# Designing a minibinder against a Bacillota DUF669 domain-containing protein

Target, the DUF669 domain-containing protein: MAIDFDKIDRSVDLKGLQADVEDAKKNGGGDFPTIPAGKYEVKLESMEIKGTKADPNRPMLAVSFKILSGEFKNQRLFMNRVLYGTKNDKNMIASAMGFLEKLDSGVPVSFTSYKQFSQLVLDVAEAIDGNLEYAVDYDDSRFNSITVEEIFEVEN

Starting binder: GEEEKIFLQDMVVSQFEIQLDNILTAEQAAKIVQVIEKNGQPEFMAKVDSEKFRKILKEEVPDVSEKALERAVELYKKMREYFLEIKNQ

Structure prediction before any mutation:
């Protein structure tokens, strides 16, 4: 049986896939590149609370930043933090709140429930809306910490 | 303080559990996460060295590939070194 390329091509978002392939090629053909610890200028790319792969019912703050300049431009830094099911959930949540506050979105940060906090995280990302850029300190050696050090407004 | 050490240890353990997602299937990872939770999370890393972790991984996930086993044990060894560093501060 010959491959039916026409059927395959009809089932796929080819423009989206082409862009993804170019990104993968730029990043070493699917190898996982190592971004060294250091200082980076970034913008917030995505931020949400979602379940872990091992347990979809375990809320985790998932953050992605895009690097804006230098050798690793357009690569992503990730920081993920579990908020539930630890010995010290209160401090995991408090640490996440501190991170959100340092993003300087203008949205008041509070925790009254996981459902409320999930919406708050989305509200913070929406309020930023790409109008802020950050100088961050990144350390991937331990638990992929990303610390916001400076904030810049993007002028339009 | 002692509360800060416990918090950092919890971050290390939870980060290990998340990073297992890059090595094991969801079903395999869930089994290991359950073992860690049943043993009290930070107590698990305090008591279980990398060779004992290897044995536990083989017992709980007998279908794990040799490549995944080696990667998971190496990750555990690295994260446990940091865990112990925090504990001994």
């Amino acid at each position: 049986m010959a491959i039916d390329f026409d059927k395959i091509d009809r089932s796929v978002d080819l423009k989206g896939l082409q862009a993804d392939v170019e990104d993968a090629k730029k990043n070493g053909g699917g190898d996982f590149p190592t971004i060294p610890a250091g200082k980076y200028e970034v913008k917030l790319e995505s931020m949400e609370i979602k379940g872990t792969k091992a347990d979809p019912n375990r809320p985790m703050l998932a953050v992605s930043f895009k690097i804006l300049s230098g050798e690793f431009k357009n690569q992503r830094l990730f920081m993920n933090r579990v908020l539930y099911g630890t010995k010290n959930d209160k401090n995991m949540i408090a640490s996440a709140m501190g991170f959100l506050e340092k993003l300087d979105s203008g949205v008041p940060v509070s925790f009254t429930s996981y459902k409320q906090f999930s919406q708050l995280v989305l509200d913070v990302a929406e309020a930023i809306d790409g109008n802020l850029e950050y100088a961050v300190d990144y350390d991937d050696s331990r638990f992929n910490s990303i610390t916001v050090e400076e904030i810049f407004e993007v002028e339009n | 303080g002692e509360e800060e050490k416990i918090f950092l240890q919890d971050m290390v353990v939870s980060q290990f559990e998340i990073q297992l997602d890059n090595i094991l299937t969801a079903e395999q990872a869930a089994k290991i996460v359950q073992v860690i939770e049943k043993n009290g999370q930070p107590e698990f890393m305090a008591k279980v060295d990398s060779e004992k972790f290897r044995k536990i991984l083989k017992e709980e996930v007998p279908d794990v590939s040799e490549k995944a086993l080696e990667r998971a044990v190496e990750l555990y060894k690295k994260m446990r070194e940091y865990f112990l560093e925090i504990k001994n501060q």

Every structure and change in binding described here is a computer prediction, not a measurement.

## Round 1: F7M and E37D

Problem: What follows when the binder takes F7M in helix 1 and E37D in helix 2?

Solution: Predicted binding is weaker, so the starting design remains the running best. F7 originally rests against target N91 and M92, while E37 forms a salt bridge with target R58. The variant cannot be placed reliably, and neither replacement can be blamed alone.

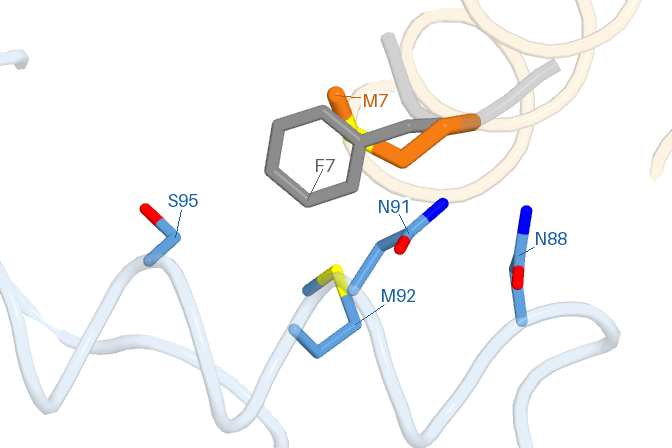
F7M, with the old side chain gray, the new one orange, and target N88, N91, M92 and S95 blue. Each close-up shows one of several predicted models, with close polar atoms joined by dashes; the text goes by what most predictions agree on, which may be fewer bonds.

## Round 2: F7W and D10H

Problem: How does binder helix 1 respond to F7W with D10H?

Solution: The pair weakens predicted binding and is dropped. D10 lies against target T86 and K87 and hydrogen-bonds to the target's N88 backbone. Losing its carboxylate or enlarging binder F7 could disturb this patch, but the new contacts are uncertain.

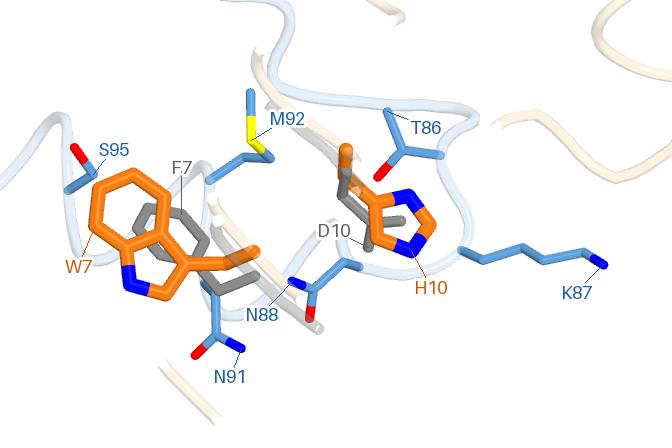
F7W and D10H beside target T86, K87, N88, N91 and M92.

## Round 3: A30G

Problem: A30G removes a methyl group from binder helix 2. Does it matter?

Solution: Predicted binding is much weaker, and alanine stays. A30 only grazes target A54, and the variant has no dependable placement. So faint a contact explains little; glycine's flexibility may instead destabilize the helix.

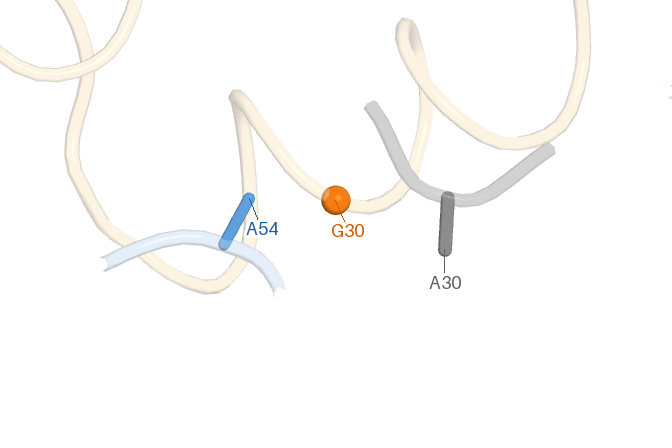
A30G near target A54.

## Round 4: E37Q

Problem: What happens when E37Q turns an acid in binder helix 2 into an amide?

Solution: Much weaker predicted binding results, so E37 is retained. Glutamine has similar reach but cannot form the salt bridge with target R58, which suggests that the charge matters. How the variant sits is unresolved.

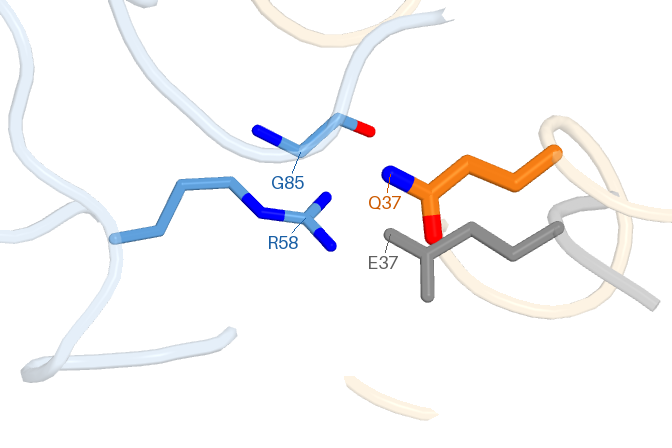
E37Q overlaid on the earlier design's pose, with target R58 and G85.

## Round 5: E43I

Problem: E43I puts a hydrophobic side chain in binder helix 3. What is the effect?

Solution: Binding is predicted to be weaker, and E43 stays. The glutamate pairs with target K87, a charge attraction that isoleucine cannot supply. That loss is a plausible cause, although no trustworthy arrangement emerges for the variant.

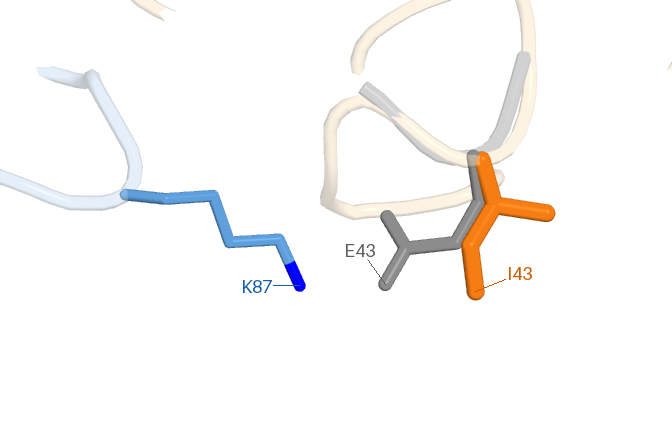
E43I overlaid on the earlier design's pose, with target K87.

## Round 6: Q15W

Problem: How does Q15W, a large ring in binder helix 1, fare?

Solution: Predicted binding weakens, leaving the running best unchanged. Q15 hydrogen-bonds to target R81 and leans on target F143. Tryptophan lacks the amide oxygen and may be too bulky, though its contacts cannot be established.

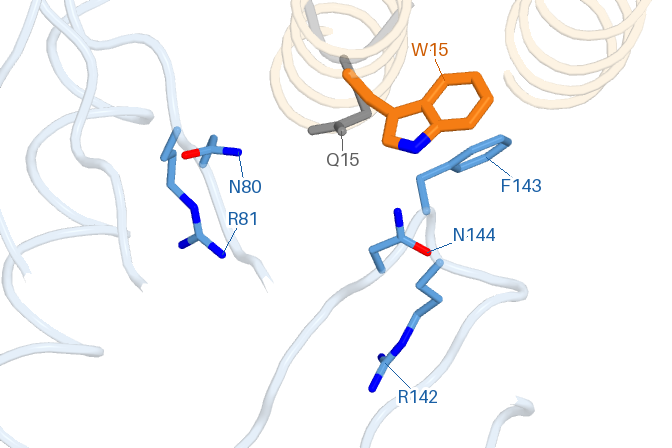
Q15W among target N80, R81, R142, F143 and N144.

## Round 7: I6S

Problem: I6S puts a small polar residue in binder helix 1. What follows?

Solution: Predicted binding is stronger, and I6S joins the running best. Isoleucine hardly reaches target N88, whereas serine engages it through hydrogen bonding, including a backbone interaction. Binder F7 also settles against N88, while binder D10 loses its packing with target K87. A small hydroxyl probably suits the asparagine's amide better than a hydrocarbon does.

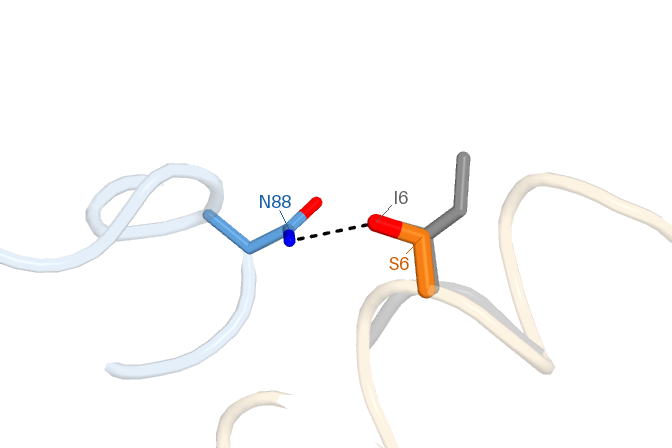
I6S beside target N88.

## Round 8: F7N and L24W

Problem: What comes of combining F7N in binder helix 1 with L24W in the following loop?

Solution: Predicted binding becomes far weaker, and both are discarded. F7 covers target N88, N91 and M92, and L24 makes a backbone hydrogen bond to target K53. The variant finds no convincing position. Losing the aromatic surface could be responsible, but so could the bulkier loop.

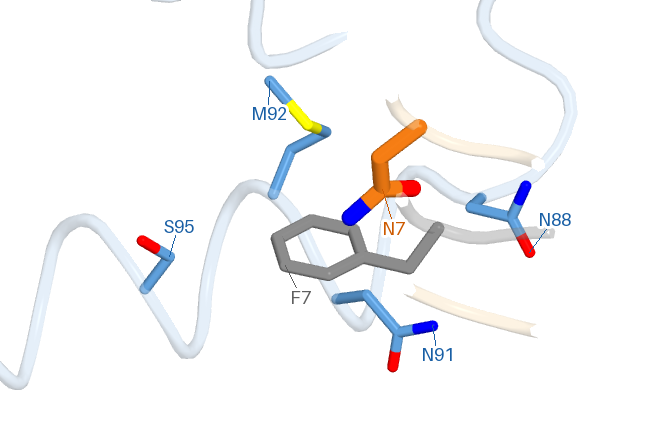
F7N with target N88, N91, M92 and S95.

## Round 9: E17D and Y82Q

Problem: How does the binder fare with E17D in helix 1 and Y82Q in helix 5?

Solution: It is predicted to bind more weakly, so neither is kept. D17 preserves the salt bridge to target R58, and binder Q41 gains a backbone hydrogen bond to target K87. However, Y82 presses against target R142 and F143, while Q82 merely brushes target S141 and F143. Lost ring packing is a likely, though unisolated, cause.

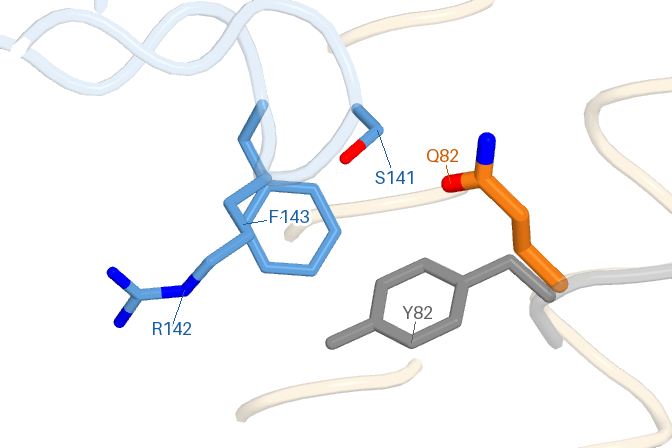
Y82Q beside target S141, R142 and F143.

## Round 10: K67N

Problem: K67N removes a positive charge from binder helix 5. What changes?

Solution: Predicted binding is essentially unchanged, and the running best keeps K67. Neither lysine nor asparagine makes lasting contact with the target, which fits the result.

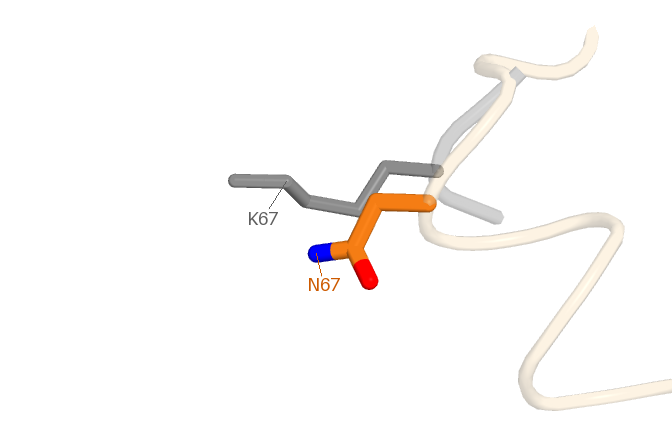
K67N, with no target residue close enough to draw.

## Round 11: E3R

Problem: What does the charge reversal E3R do in binder helix 1?

Solution: It gives weaker predicted binding and is set aside. In the running best, E3 lightly touches target K90 and N91; R3 holds no stable contact. Repulsion from the lysine may explain the difference.

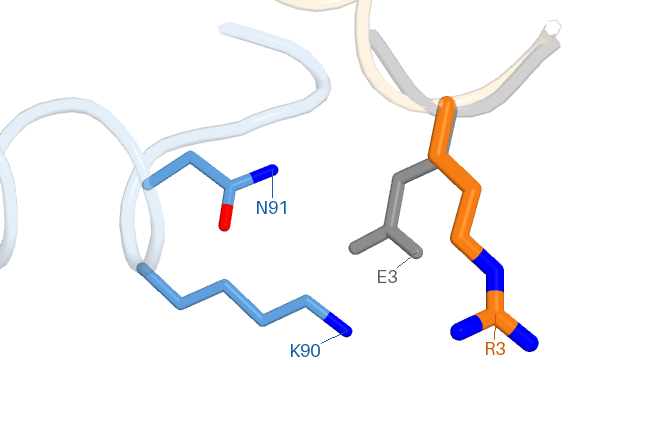
E3R near target K90 and N91.

## Round 12: E37A

Problem: E37A trims a side chain in binder helix 2. What is the outcome?

Solution: Predicted binding is much weaker, so glutamate stays. Alanine cannot pair with target R58, and the variant's placement is uncertain. Together with E37Q, this points to a need for negative charge here.

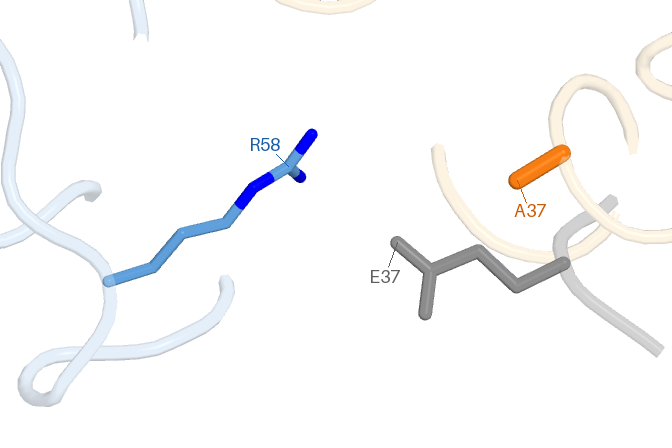
E37A with target R58.

## Round 13: P42Q and M79Y

Problem: What happens when the binder takes P42Q in helix 3 and M79Y in helix 5?

Solution: Predicted binding is much stronger, and both join I6S in the running best. P42 rests on target K87, whereas Q42 only skims target K87 and N88. Binder position 79 grazes target R142 before and after.

Elsewhere, binder V12 gains packing with target R142, and binder A30 and V33 with target A54, while binder Y82 loses its packing with target F143. The replaced residues' own contacts do not explain the gain. The binder may settle differently, and the credit belongs to the pair.

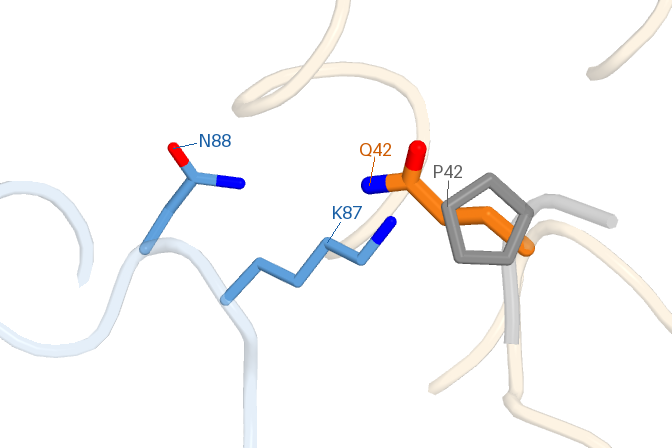
P42Q beside target K87 and N88.

## Round 14: D21W and Y79E

Problem: How do D21W in helix 1 and Y79E in helix 5 affect the binder?

Solution: They make predicted binding far weaker and are dropped. D21 lies against target K53; W21 also reaches target T52 and M60. E79 loses the tyrosine's faint contact with target R142. Binder V12 and Y82 gain packing on target F143 but lose it on target R142 and S141, respectively. These contacts do not readily explain so large a decline.

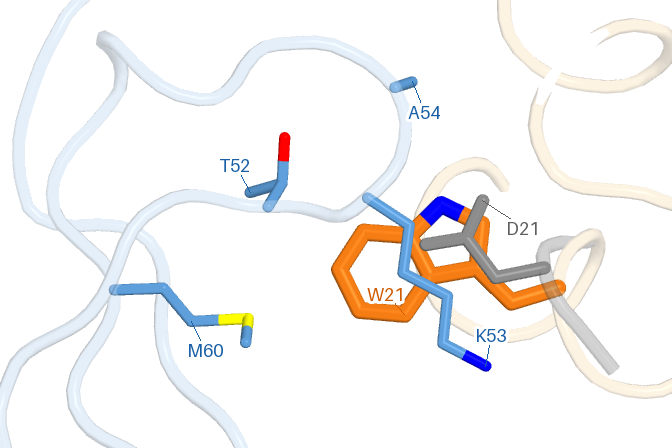
D21W among target T52, K53, A54 and M60.

## Round 15: Y82D

Problem: Y82D exchanges a ring for an acid in binder helix 5. What results?

Solution: Predicted binding is weaker, and Y82 remains. Tyrosine spans target S141 and R142, while aspartate keeps only R142. Binder I86 gains packing on that arginine as binder V12 loses it, and binder Q15 hydrogen-bonds to target R81. As with Y82Q, the ring's broad surface seems hard to replace.

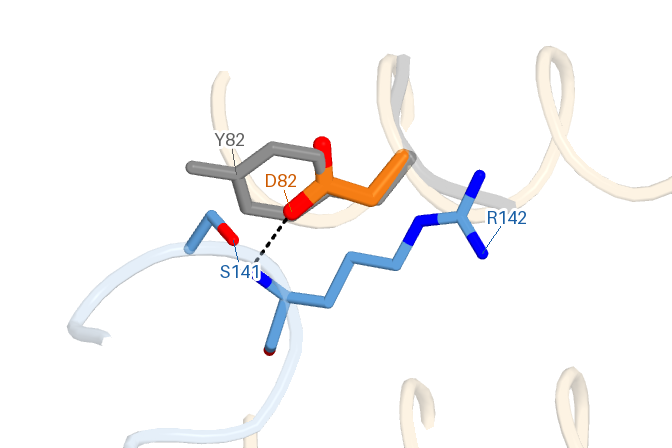
Y82D beside target S141 and R142.

## Round 16: Q34K and E66P

Problem: What do Q34K in binder helix 2 and E66P in helix 5 do together?

Solution: Predicted binding stays about the same, and neither is adopted. Neither position engages the target consistently, before or after, which may be why even proline is tolerated.

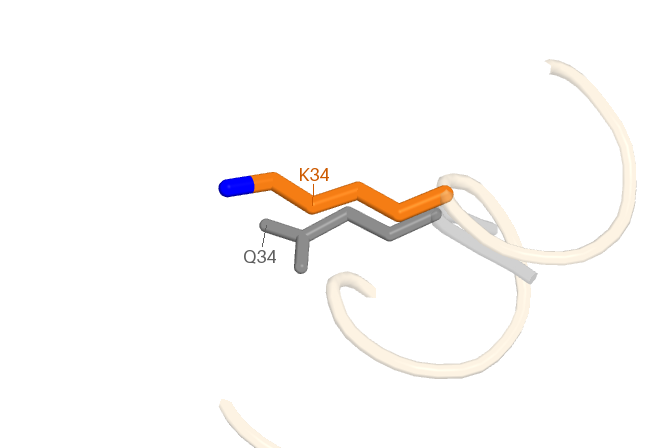
Q34K, with no target residue near enough to show.

## Round 17: V12E

Problem: V12E adds an acid to binder helix 1. How does it fare?

Solution: Binding is predicted to weaken, so valine stays. V12 sits against target R142, whereas E12 lies on target F143. Binder Y79 and Y82 gain hydrogen bonds to the target backbone at R142 and S141, respectively, and binder E85 forms a salt bridge with R142. The cost of partly burying a charge may outweigh these gains.

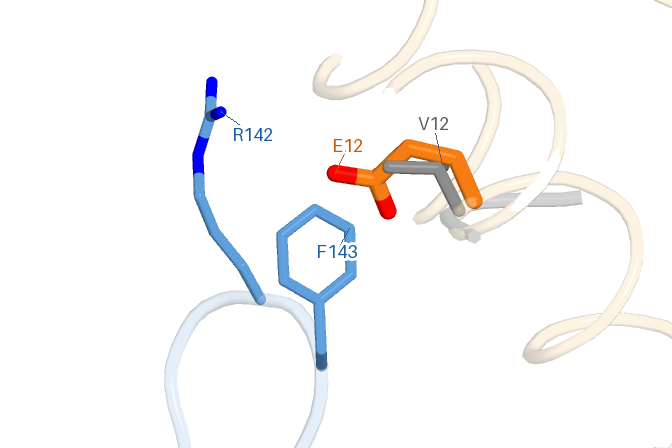
V12E beside target R142 and F143.

## What this target wants from a binder

The overall best carries I6S, P42Q and M79Y. Its predicted binding is much stronger than the starting design's, and its interface is modelled with confidence.

Final binder: GEEEKSFLQDMVVSQFEIQLDNILTAEQAAKIVQVIEKNGQQEFMAKVDSEKFRKILKEEVPDVSEKALERAVELYKKYREYFLEIKNQ

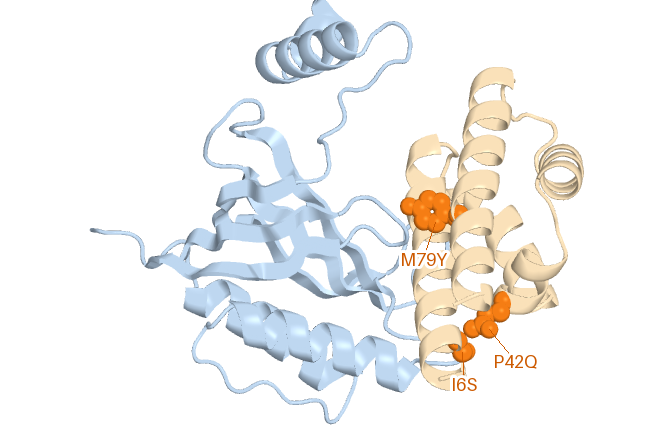
The final complex, with the target pale blue, the binder pale orange, and the side chains changed by I6S, P42Q and M79Y as orange spheres.

The predictions favor an interface built on binder helix 1: a small hydrogen-bonding residue at position 6 for target N88, valine at 12 against target R142, and glutamine at 15 beside target F143. F7 and D10 appear worth keeping, though neither is changed alone. Binder M11 and I18 supply hydrophobic packing around target M92 and V82, respectively, but are untested.

Around this core, they favor acids at binder positions 3, 43 and especially 37, facing target K90, K87 and R58, respectively. They also favor tyrosine at binder position 82, and Q42 with Y79 as a pair.

They disfavor neutralizing or reversing those acids, and placing glycine at binder position 30, tryptophan at 15, or an acid at 12 or 82. Added contacts alone do not ensure stronger predicted binding.